The starting design is an antibody Fv, with a heavy chain (HC) and a light chain (LC), modelled against a bacterial cold-shock protein. All structures and binding changes here are computed, not measured.

Target: MKKLLLIISVLLLTQSALAAKQEYSCDDGKRYCKEMRSCEEAKFYLNQCGVGRLDRDKDGVPCESICR

Starting design: VH: QVQLPESGPRLVKPSETLSLTCSVSGESISNRRAWWTWIRQHPGKGLEWIGNIFHTGVTHYSPSLKTRLTISIDTSKNQFYLRLNSATAADTAVYYCARRSNFYVGGGYTNDTLDVWGQGTTVTVSS VL: DIVMTQSPLSLPVTPGEPASISCRSSQSLVDDDGDSILDWYLQKPGQSPQLLIYLASGRFSGVPDRFSGSGSGTYFTLKISRVEAEDVGVYYCMQDYDKLLTFGQGTKVEIK

Modelled complex:
């Protein structure tokens, strides 16, 4: 009984973690560094969505004030 | 030097799908600073942007074509593609692929421009 | 859509004389850095288009200095200080401000 509940809890946690990894979307219109809440968000828009304005010096690091 | 030859059928019947391939040579299509672009030109008319695609598969489509339009990319073949469903005579045009990218000048990078173009391929939609 | 309107649509010129083409946008093309996101392209007869001017006024590599671009916001001008026979073709302005690219109608420059 208790070991089965533990296994179920671990499975639920892993499914929640998989669902959480898709928090950003390329079609929400964000395109400026001032709209970014974190370096990870800025990297998503640069690398996945192609929002190239976030990396003006083209060194691969978007929004230097947030990612430095 | 980057080259962007277009290929595909030159004649398409009405209601069928117009399908074109752009083969990228001289650089990897997985360029994080480039959008791969389709543009067309109707006989005796000006240039019309169709859409573009990033190497991750993200697309932007012209609003006038969006409902019939699919642009896709195959990074392993270094190619990107145009599919335009339900073709009509109004889709008769020269189709260009182009690279939308930026370059370094005088202390900074430019906006994105269409700096490399294919030679164009004529597609006729006719019975 | 951002509408780009060119004038004139046809421009017959005499070699050695200046030429001027205007382009208007239905809204401002100025981005957060103060740049106007407006390019000019030339399509010579039988050829693919080629970039001439970027950011309203920057000349692309290999473009002769007789070509100059100016303007900001919603009104832009391309000038050829002394037209040569090789300058014939159709000139297009294009905006990439909103990532939904739109071209002007084109201006056909030809020798009269």
């Amino acid at each position: 009984m208790k070991k089965l509940l533990l296994i179920i809890s671990v499975l639920l946690l892993t499914q929640s973690a998989l669902a959480a990894k898709q928090e950003y979307s390329c079609d929400d219109g964000k395109r400026y560094c001032k709209e970014m809440r974190s370096c990870e968000e800025a990297k998503f828009y640069l690398n996945q969505c192609g929002v190239g304005r976030l990396d003006r010096d083209k060194d691969g690091v978007p929004c230097e004030s947030i990612c430095r | 030097q980057v080259q962007l030859p277009e290929s595909g059928p030159r004649l398409v019947k009405p209601s069928e799908t117009l399908s074109l391939t752009c083969s990228v040579s001289g650089e990897s299509i997985s360029n994080r600073r480039a959008w791969w672009t389709w543009i067309r030109q109707h006989p005796g008319k000006g240039l019309e942007w169709i859409g573009n695609i990033f190497h991750t598969g993200v697309t932007h489509y012209s609003p006038s074509l969006k409902t019939r339009l699919t642009i896709s990319i195959d990074t392993s073949k270094n190619q990107f593609y145009l599919r335009l469903n339900s073709a009509t005579a109004a889709d008769t045009a020269v189709y260009y692929c182009a690279r939308r990218s930026n370059f370094y000048v005088g202390g900074g990078y430019t906006n994105d421009t269409l700096d490399v173009w294919g030679q164009g391929t004529t597609v006729t939609v006719s019975s | 859509d951002i509408v780009m309107t060119q004038s004139p649509l046809s421009l017959p010129v005499t070699p050695g004389e200046p030429a001027s083409i205007s382009c208007r946008s239905s809204q401002s093309l100025v981005d957060d850095d103060g740049d106007s996101i407006l390019d000019w392209y030339l399509q010579k007869p039988g050829q693919s288009p080629q970039l001439l001017i970027y950011l309203a006024s920057g000349r692309f590599s290999g473009v002769p200095d007789r070509f100059s671009g100016s303007g900001s916001g919603t009104y832009f001008t391309l000038k050829i200080s002394r037209v040569e026979a090789e300058d014939v073709g159709v000139y297009y302005c294009m905006q990439d401000y909103d990532k939904l690219l739109t071209f002007g109608q084109g201006t056909k420059v030809e020798i009269k």

Numbering runs sequentially along each chain, and residues with no HC or LC label are the target's. HC Trp35, HC Phe54 and HC Thr56 cover the stretch from Gln48 to Gly50, with HC Val58 against Cys26. HC Arg33 and HC Tyr109 rest on the loop around Lys58, while HC Arg32, LC Asp31 and LC Asp33 form salt bridges. Each mutant is compared with the template, the best design so far.

Is a mutant with HC W35Y, LC D33G and LC Y97A a stronger binder, a weaker one or no different? HC Trp35 lies on Cys49 and Gly50, hydrogen-bonding to the latter's backbone; LC Asp33 pairs with Arg56; LC Tyr97 grazes Arg31.

Much weaker, by prediction, with no reliable pose. Losing the indole's hydrogen bond or the salt bridge could each be responsible.

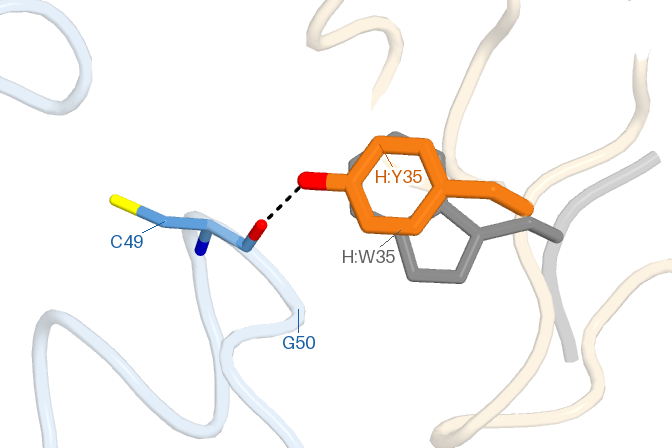
HC W35Y beside target Cys49 and Gly50, with the old side chain gray, the new one orange and target residues blue. Only one of the repeated predictions is pictured each time, with dashes for its possible hydrogen bonds; a bond that most other predictions lack is treated as absent in the text.

How do HC R33K, HC Y109F and LC D31Y look for binding? HC Arg33 rests on Lys58, HC Tyr109 on Asp57 and Lys58, and LC Asp31 pairs with Arg53.

Very poor: predicted binding deteriorates sharply and the pose becomes uncertain. Removing the charge that faces Arg53 is a plausible cause, though not an isolated one.

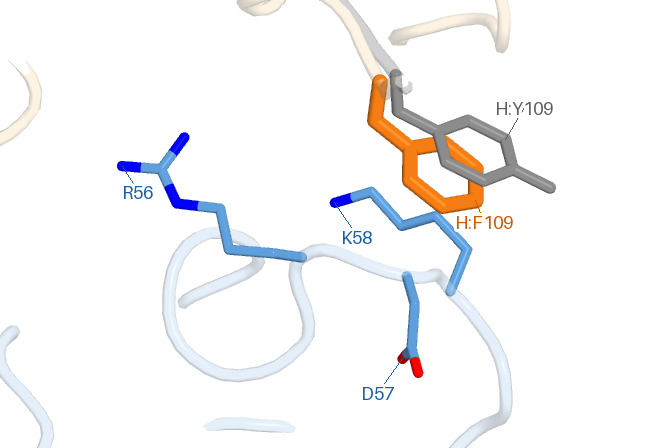
HC Y109F laid onto the template's pose, with target Arg56, Asp57 and Lys58.

If we introduce HC V58W, LC D32V and LC D33E, should the binder improve? The original residues touch Cys26, Tyr32 and Arg56, respectively.

No, expect a large decline. No dependable pose emerges; tryptophan may be too bulky beside Cys26, or the altered LC loop may fit badly.

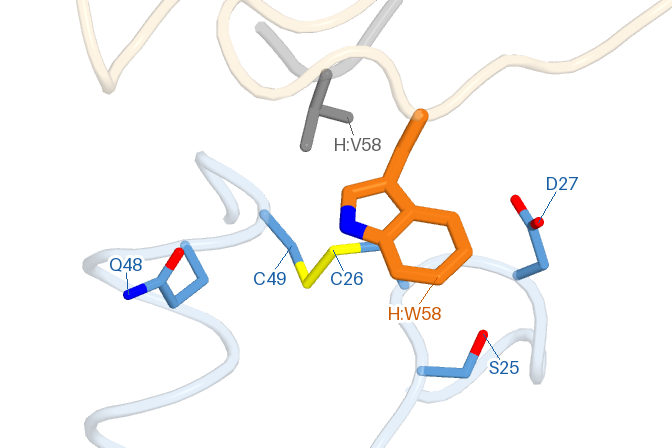
HC V58W near target Cys26, Gln48 and Cys49.

Imagine changing only LC D31Q and LC D33E, where the aspartates form salt bridges with Arg53 and Arg56. How would affinity compare?

Predicted affinity is lower, and the placement is uncertain. Glutamine drops a charge and both side chains grow longer, suggesting that charge, reach or both matter here.

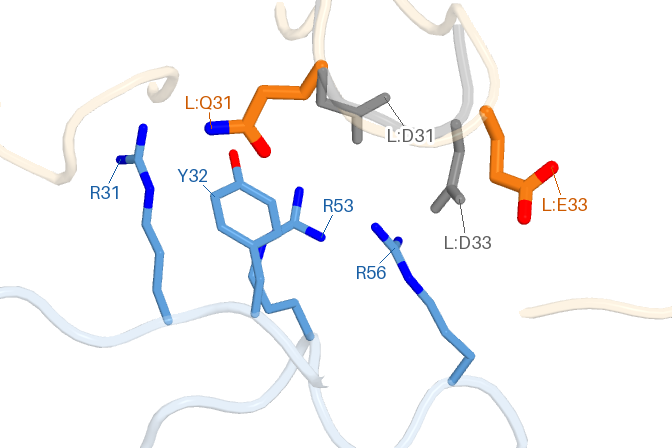
LC D31Q and LC D33E laid onto the template's pose, with target Arg31, Tyr32, Arg53 and Arg56.

Do HC R32Q, HC V58S and HC Y109A make the association less stable? HC Arg32 binds Asp55 and the Lys58 backbone, HC Val58 meets Cys26, and HC Tyr109 covers Asp57 and Lys58.

Yes, far less stable in the model, which finds no convincing pose. Giving up a charge and two packing surfaces together probably costs too much.

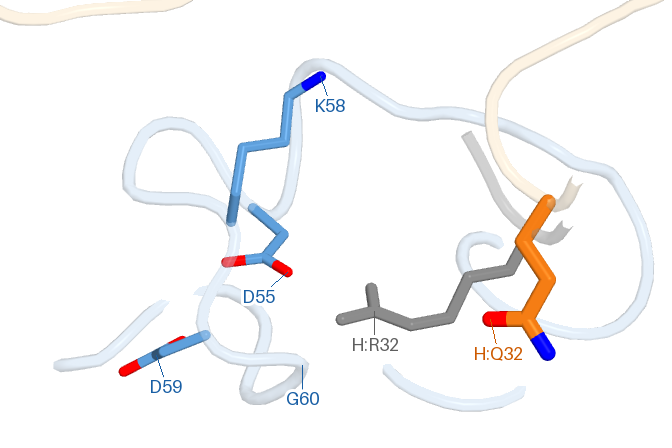
HC R32Q near target Asp55, Lys58, Asp59 and Gly60.

Should HC R33P, HC Y109K and LC D33Y be a priority to make? The two HC residues lie against Lys58, and LC Asp33 pairs with Arg56.

Not particularly: predicted binding is about unchanged, so the template stays. The pose shifts, both new HC residues make only glancing contact, and HC Arg32 loses its salt bridge. However, LC Tyr33 lies against Arg56, LC Asp35 takes over the salt bridge there, and HC Asn102 gains a hydrogen bond to Lys58, which may offset the losses.

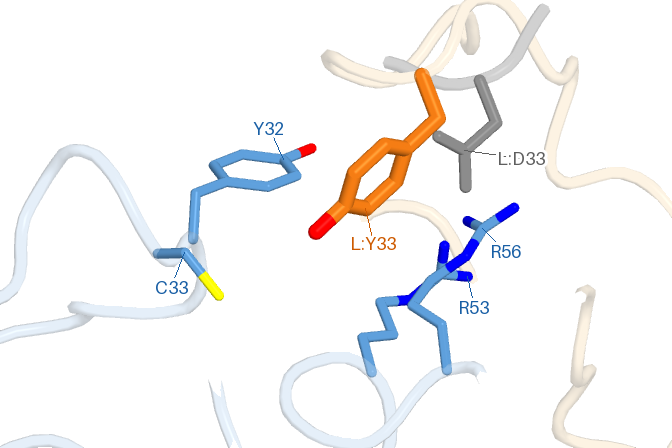
LC D33Y among target Tyr32, Cys33, Arg53 and Arg56.

Where do LC D98N and LC K99R fall: stronger, weaker or unchanged? LC Asp98 only brushes Arg31, and LC Lys99 has no lasting contact.

Stronger, by prediction, and this mutant becomes the template. The contacts do not explain why: LC Asn98 still just brushes Arg31, LC Arg99 brings a like charge near it, and HC Arg32 loses its salt bridge to Asp55.

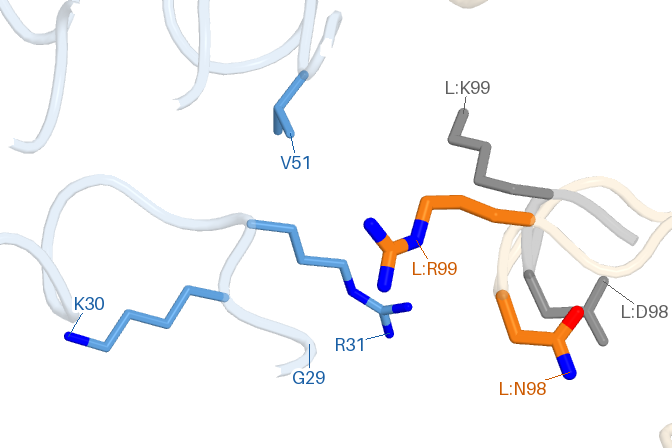
LC K99R and LC D98N near target Gly29, Lys30, Arg31 and Val51.

What is the outlook for HC V58W, HC N102I and LC R99I? HC Val58 contacts Cys26, HC Asn102 grazes Lys58, and LC Arg99 sits near Arg31.

Poor, with a steep fall in predicted binding and no trustworthy pose. Tryptophan at HC 58 again accompanies a large loss, hinting at crowding, though the isoleucines could also be responsible.

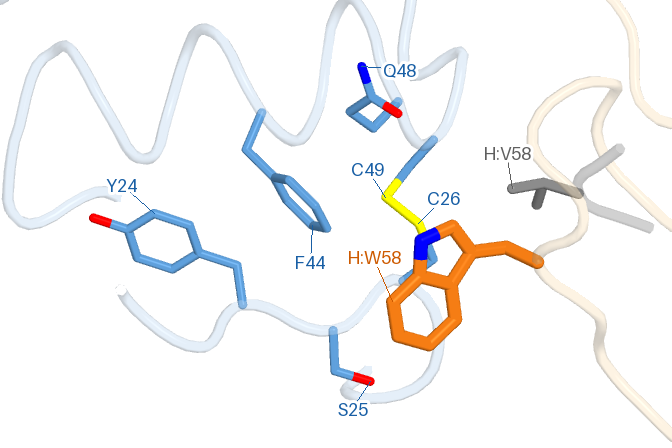
HC V58W near target Tyr24, Cys26, Phe44 and Gln48.

Should we expect improvement from HC R33Y, HC G108S and LC D32M? HC Arg33 lies on Lys58, HC Gly108 has no steady contact, and LC Asp32 touches Tyr32 and pairs with Lys34.

Yes, improvement is expected, and all three carry forward. HC Tyr33 packs against Asp55 and Lys58 and hydrogen-bonds to Asp55, plausibly a better fit than a positive charge beside lysine. LC Met32 keeps the Tyr32 contact without the salt bridge, and HC Ser108 stays uninvolved. HC Arg32 and HC Asn102 gain hydrogen bonds to Asn47 and Lys58, respectively.

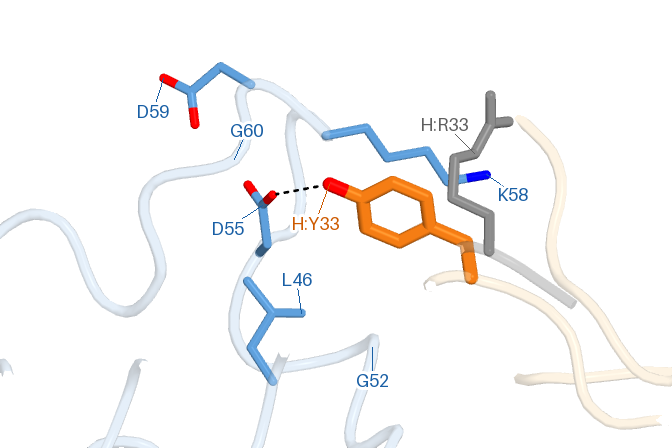
HC R33Y near target Asp55, Lys58, Asp59 and Gly60.

Suppose the only difference is HC Y109N, replacing a ring that spans Arg56, Asp57 and Lys58. What happens to affinity?

Computed affinity is higher, making this the template. HC Asn109 hardly reaches Arg56, but HC Thr110 now packs against it, so the smaller residue may let the loop settle differently.

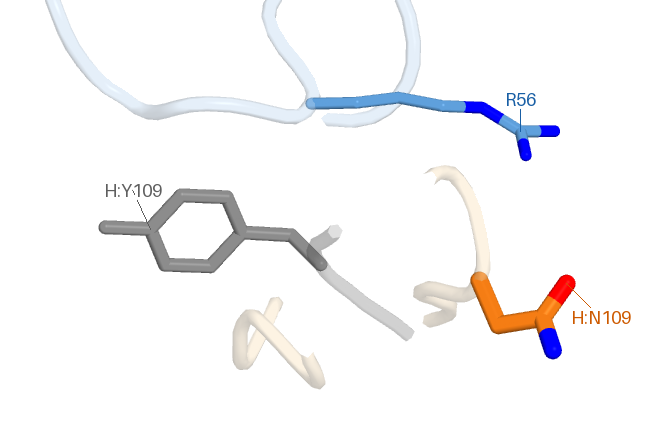
HC Y109N beside target Arg56, with the old binder laid onto the new pose.

Does HC Y33R destabilize the complex? The tyrosine hydrogen-bonds to Asp55 and rests against both it and Lys58.

Yes, the modelled association is far less stable. Arginine still touches Lys58 but places a like charge beside it and loses Asp55. HC Asn109 gains contacts, while HC Thr110, LC Asp31 and LC Met32 each lose one. This single reversal suggests that tyrosine contributed to the earlier gain, probably in part by avoiding repulsion.

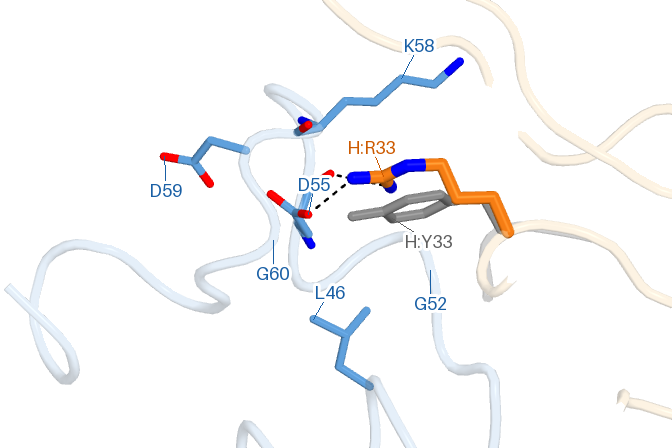
HC Y33R near target Asp55, Lys58, Asp59 and Gly60.

Does HC F54G deserve priority? The phenylalanine lies across Gln48, Cys49 and Gly50.

No, predicted binding falls heavily, and the model cannot place the binder with confidence. Glycine offers no side chain to cover this patch, so the ring is probably an anchor.

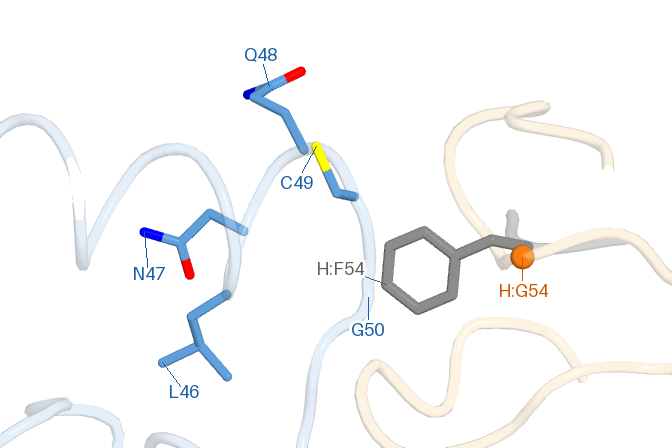
HC F54G beside target Gln48, Cys49 and Gly50.

Do HC N109Y, HC T110V and LC Y97L make a stronger, weaker or equivalent binder? HC Asn109 grazes Arg56, HC Thr110 packs against it, and LC Tyr97 hydrogen-bonds to Arg31 through backbone.

A stronger one is predicted, and it becomes the template. HC Tyr109 now covers Gly52, Arg53 and Arg56, with a backbone-to-backbone hydrogen bond to Arg56. HC Val110 has no steady contact, and LC Leu97 keeps its bond. HC Tyr104 engages Lys58 and the Asp55 backbone, while HC Tyr33 lets go of Asp55. The loop seems to have found a new fit, which could explain why tyrosine suits HC 109 here although removing it helped before.

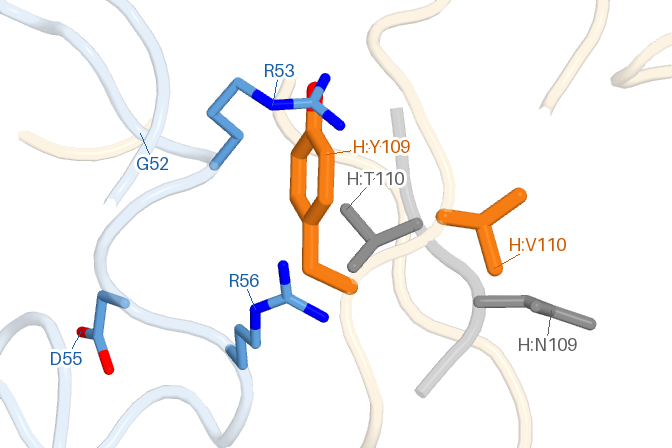
HC N109Y and HC T110V near target Gly52, Arg53, Asp55 and Arg56, with the old binder laid onto the new pose.

How does HC T113V look, given that the threonine has no steady target contact?

Unremarkable: predicted binding is about the same, and the template stays. Valine is similar in size and makes no steady contact either, which probably explains the indifference.

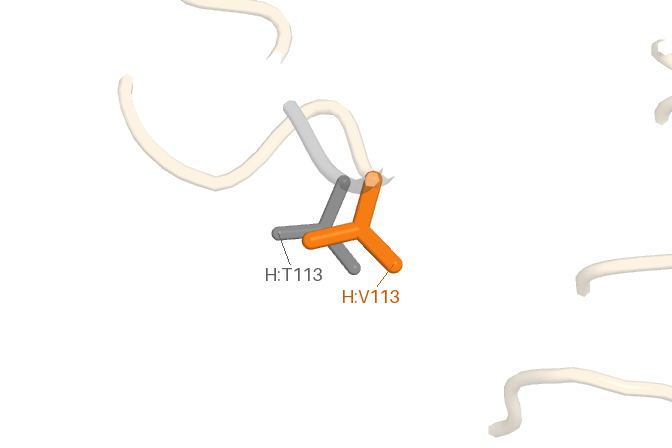
HC T113V, with no target residue close enough to draw.

Would HC Y104W improve the binder? The tyrosine hydrogen-bonds to the Asp55 backbone and lies against Asp57 and Lys58.

No, expect a decline. Tryptophan hydrogen-bonds to the backbones of Asp55 and Arg56 and still touches Lys58, but loses Asp57, while HC Tyr109 leaves Gly52. The larger ring may disturb the packing more than an extra bond can repay.

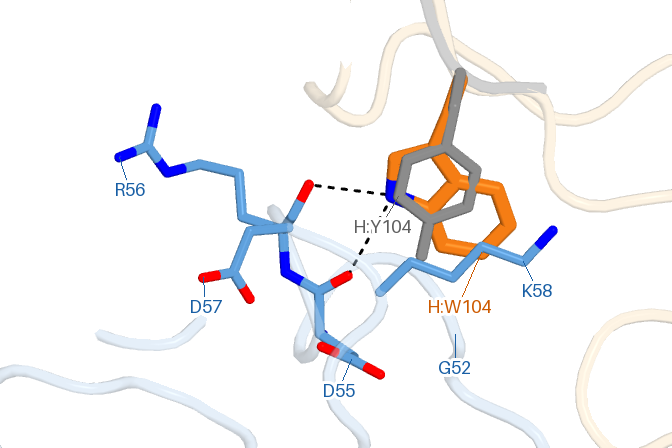
HC Y104W near target Asp55, Arg56, Asp57 and Lys58.

The best design overall carries HC R33Y, G108S and T110V with LC D32M, Y97L, D98N and K99R. Its interface is confidently modelled, and it is predicted to bind far better than the start.

Final design: VH: QVQLPESGPRLVKPSETLSLTCSVSGESISNRYAWWTWIRQHPGKGLEWIGNIFHTGVTHYSPSLKTRLTISIDTSKNQFYLRLNSATAADTAVYYCARRSNFYVGGSYVNDTLDVWGQGTTVTVSS VL: DIVMTQSPLSLPVTPGEPASISCRSSQSLVDMDGDSILDWYLQKPGQSPQLLIYLASGRFSGVPDRFSGSGSGTYFTLKISRVEAEDVGVYYCMQDLNRLLTFGQGTKVEIK

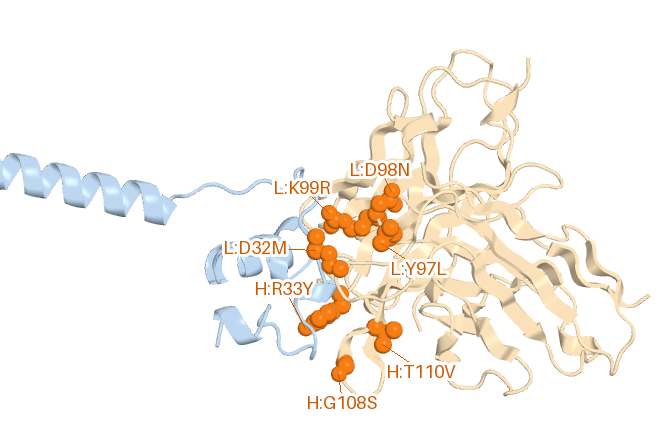
The whole final complex, with the target pale blue, the binder pale orange and side chains that differ from the start as orange spheres.

What does this target want from a binder? The predictions favor aromatic cover over Gln48 to Gly50, most clearly from HC Phe54, with backbone hydrogen bonds from HC Trp35 and HC Thr56. Around Lys58, they favor tyrosine at HC 33 and HC 104. Tyrosine at HC 109 suits Arg53 and Arg56 in the final setting, but its value depends on context. Short acidic side chains at LC 31 and LC 33 complement those two arginines, although one shifted pose manages without LC Asp33.

The predictions argue against arginine at HC 33, glycine at HC 54 and tryptophan at HC 104. Bulk at HC 58 and loss of the charge at LC 31 also look risky, though both are tested only alongside other mutations.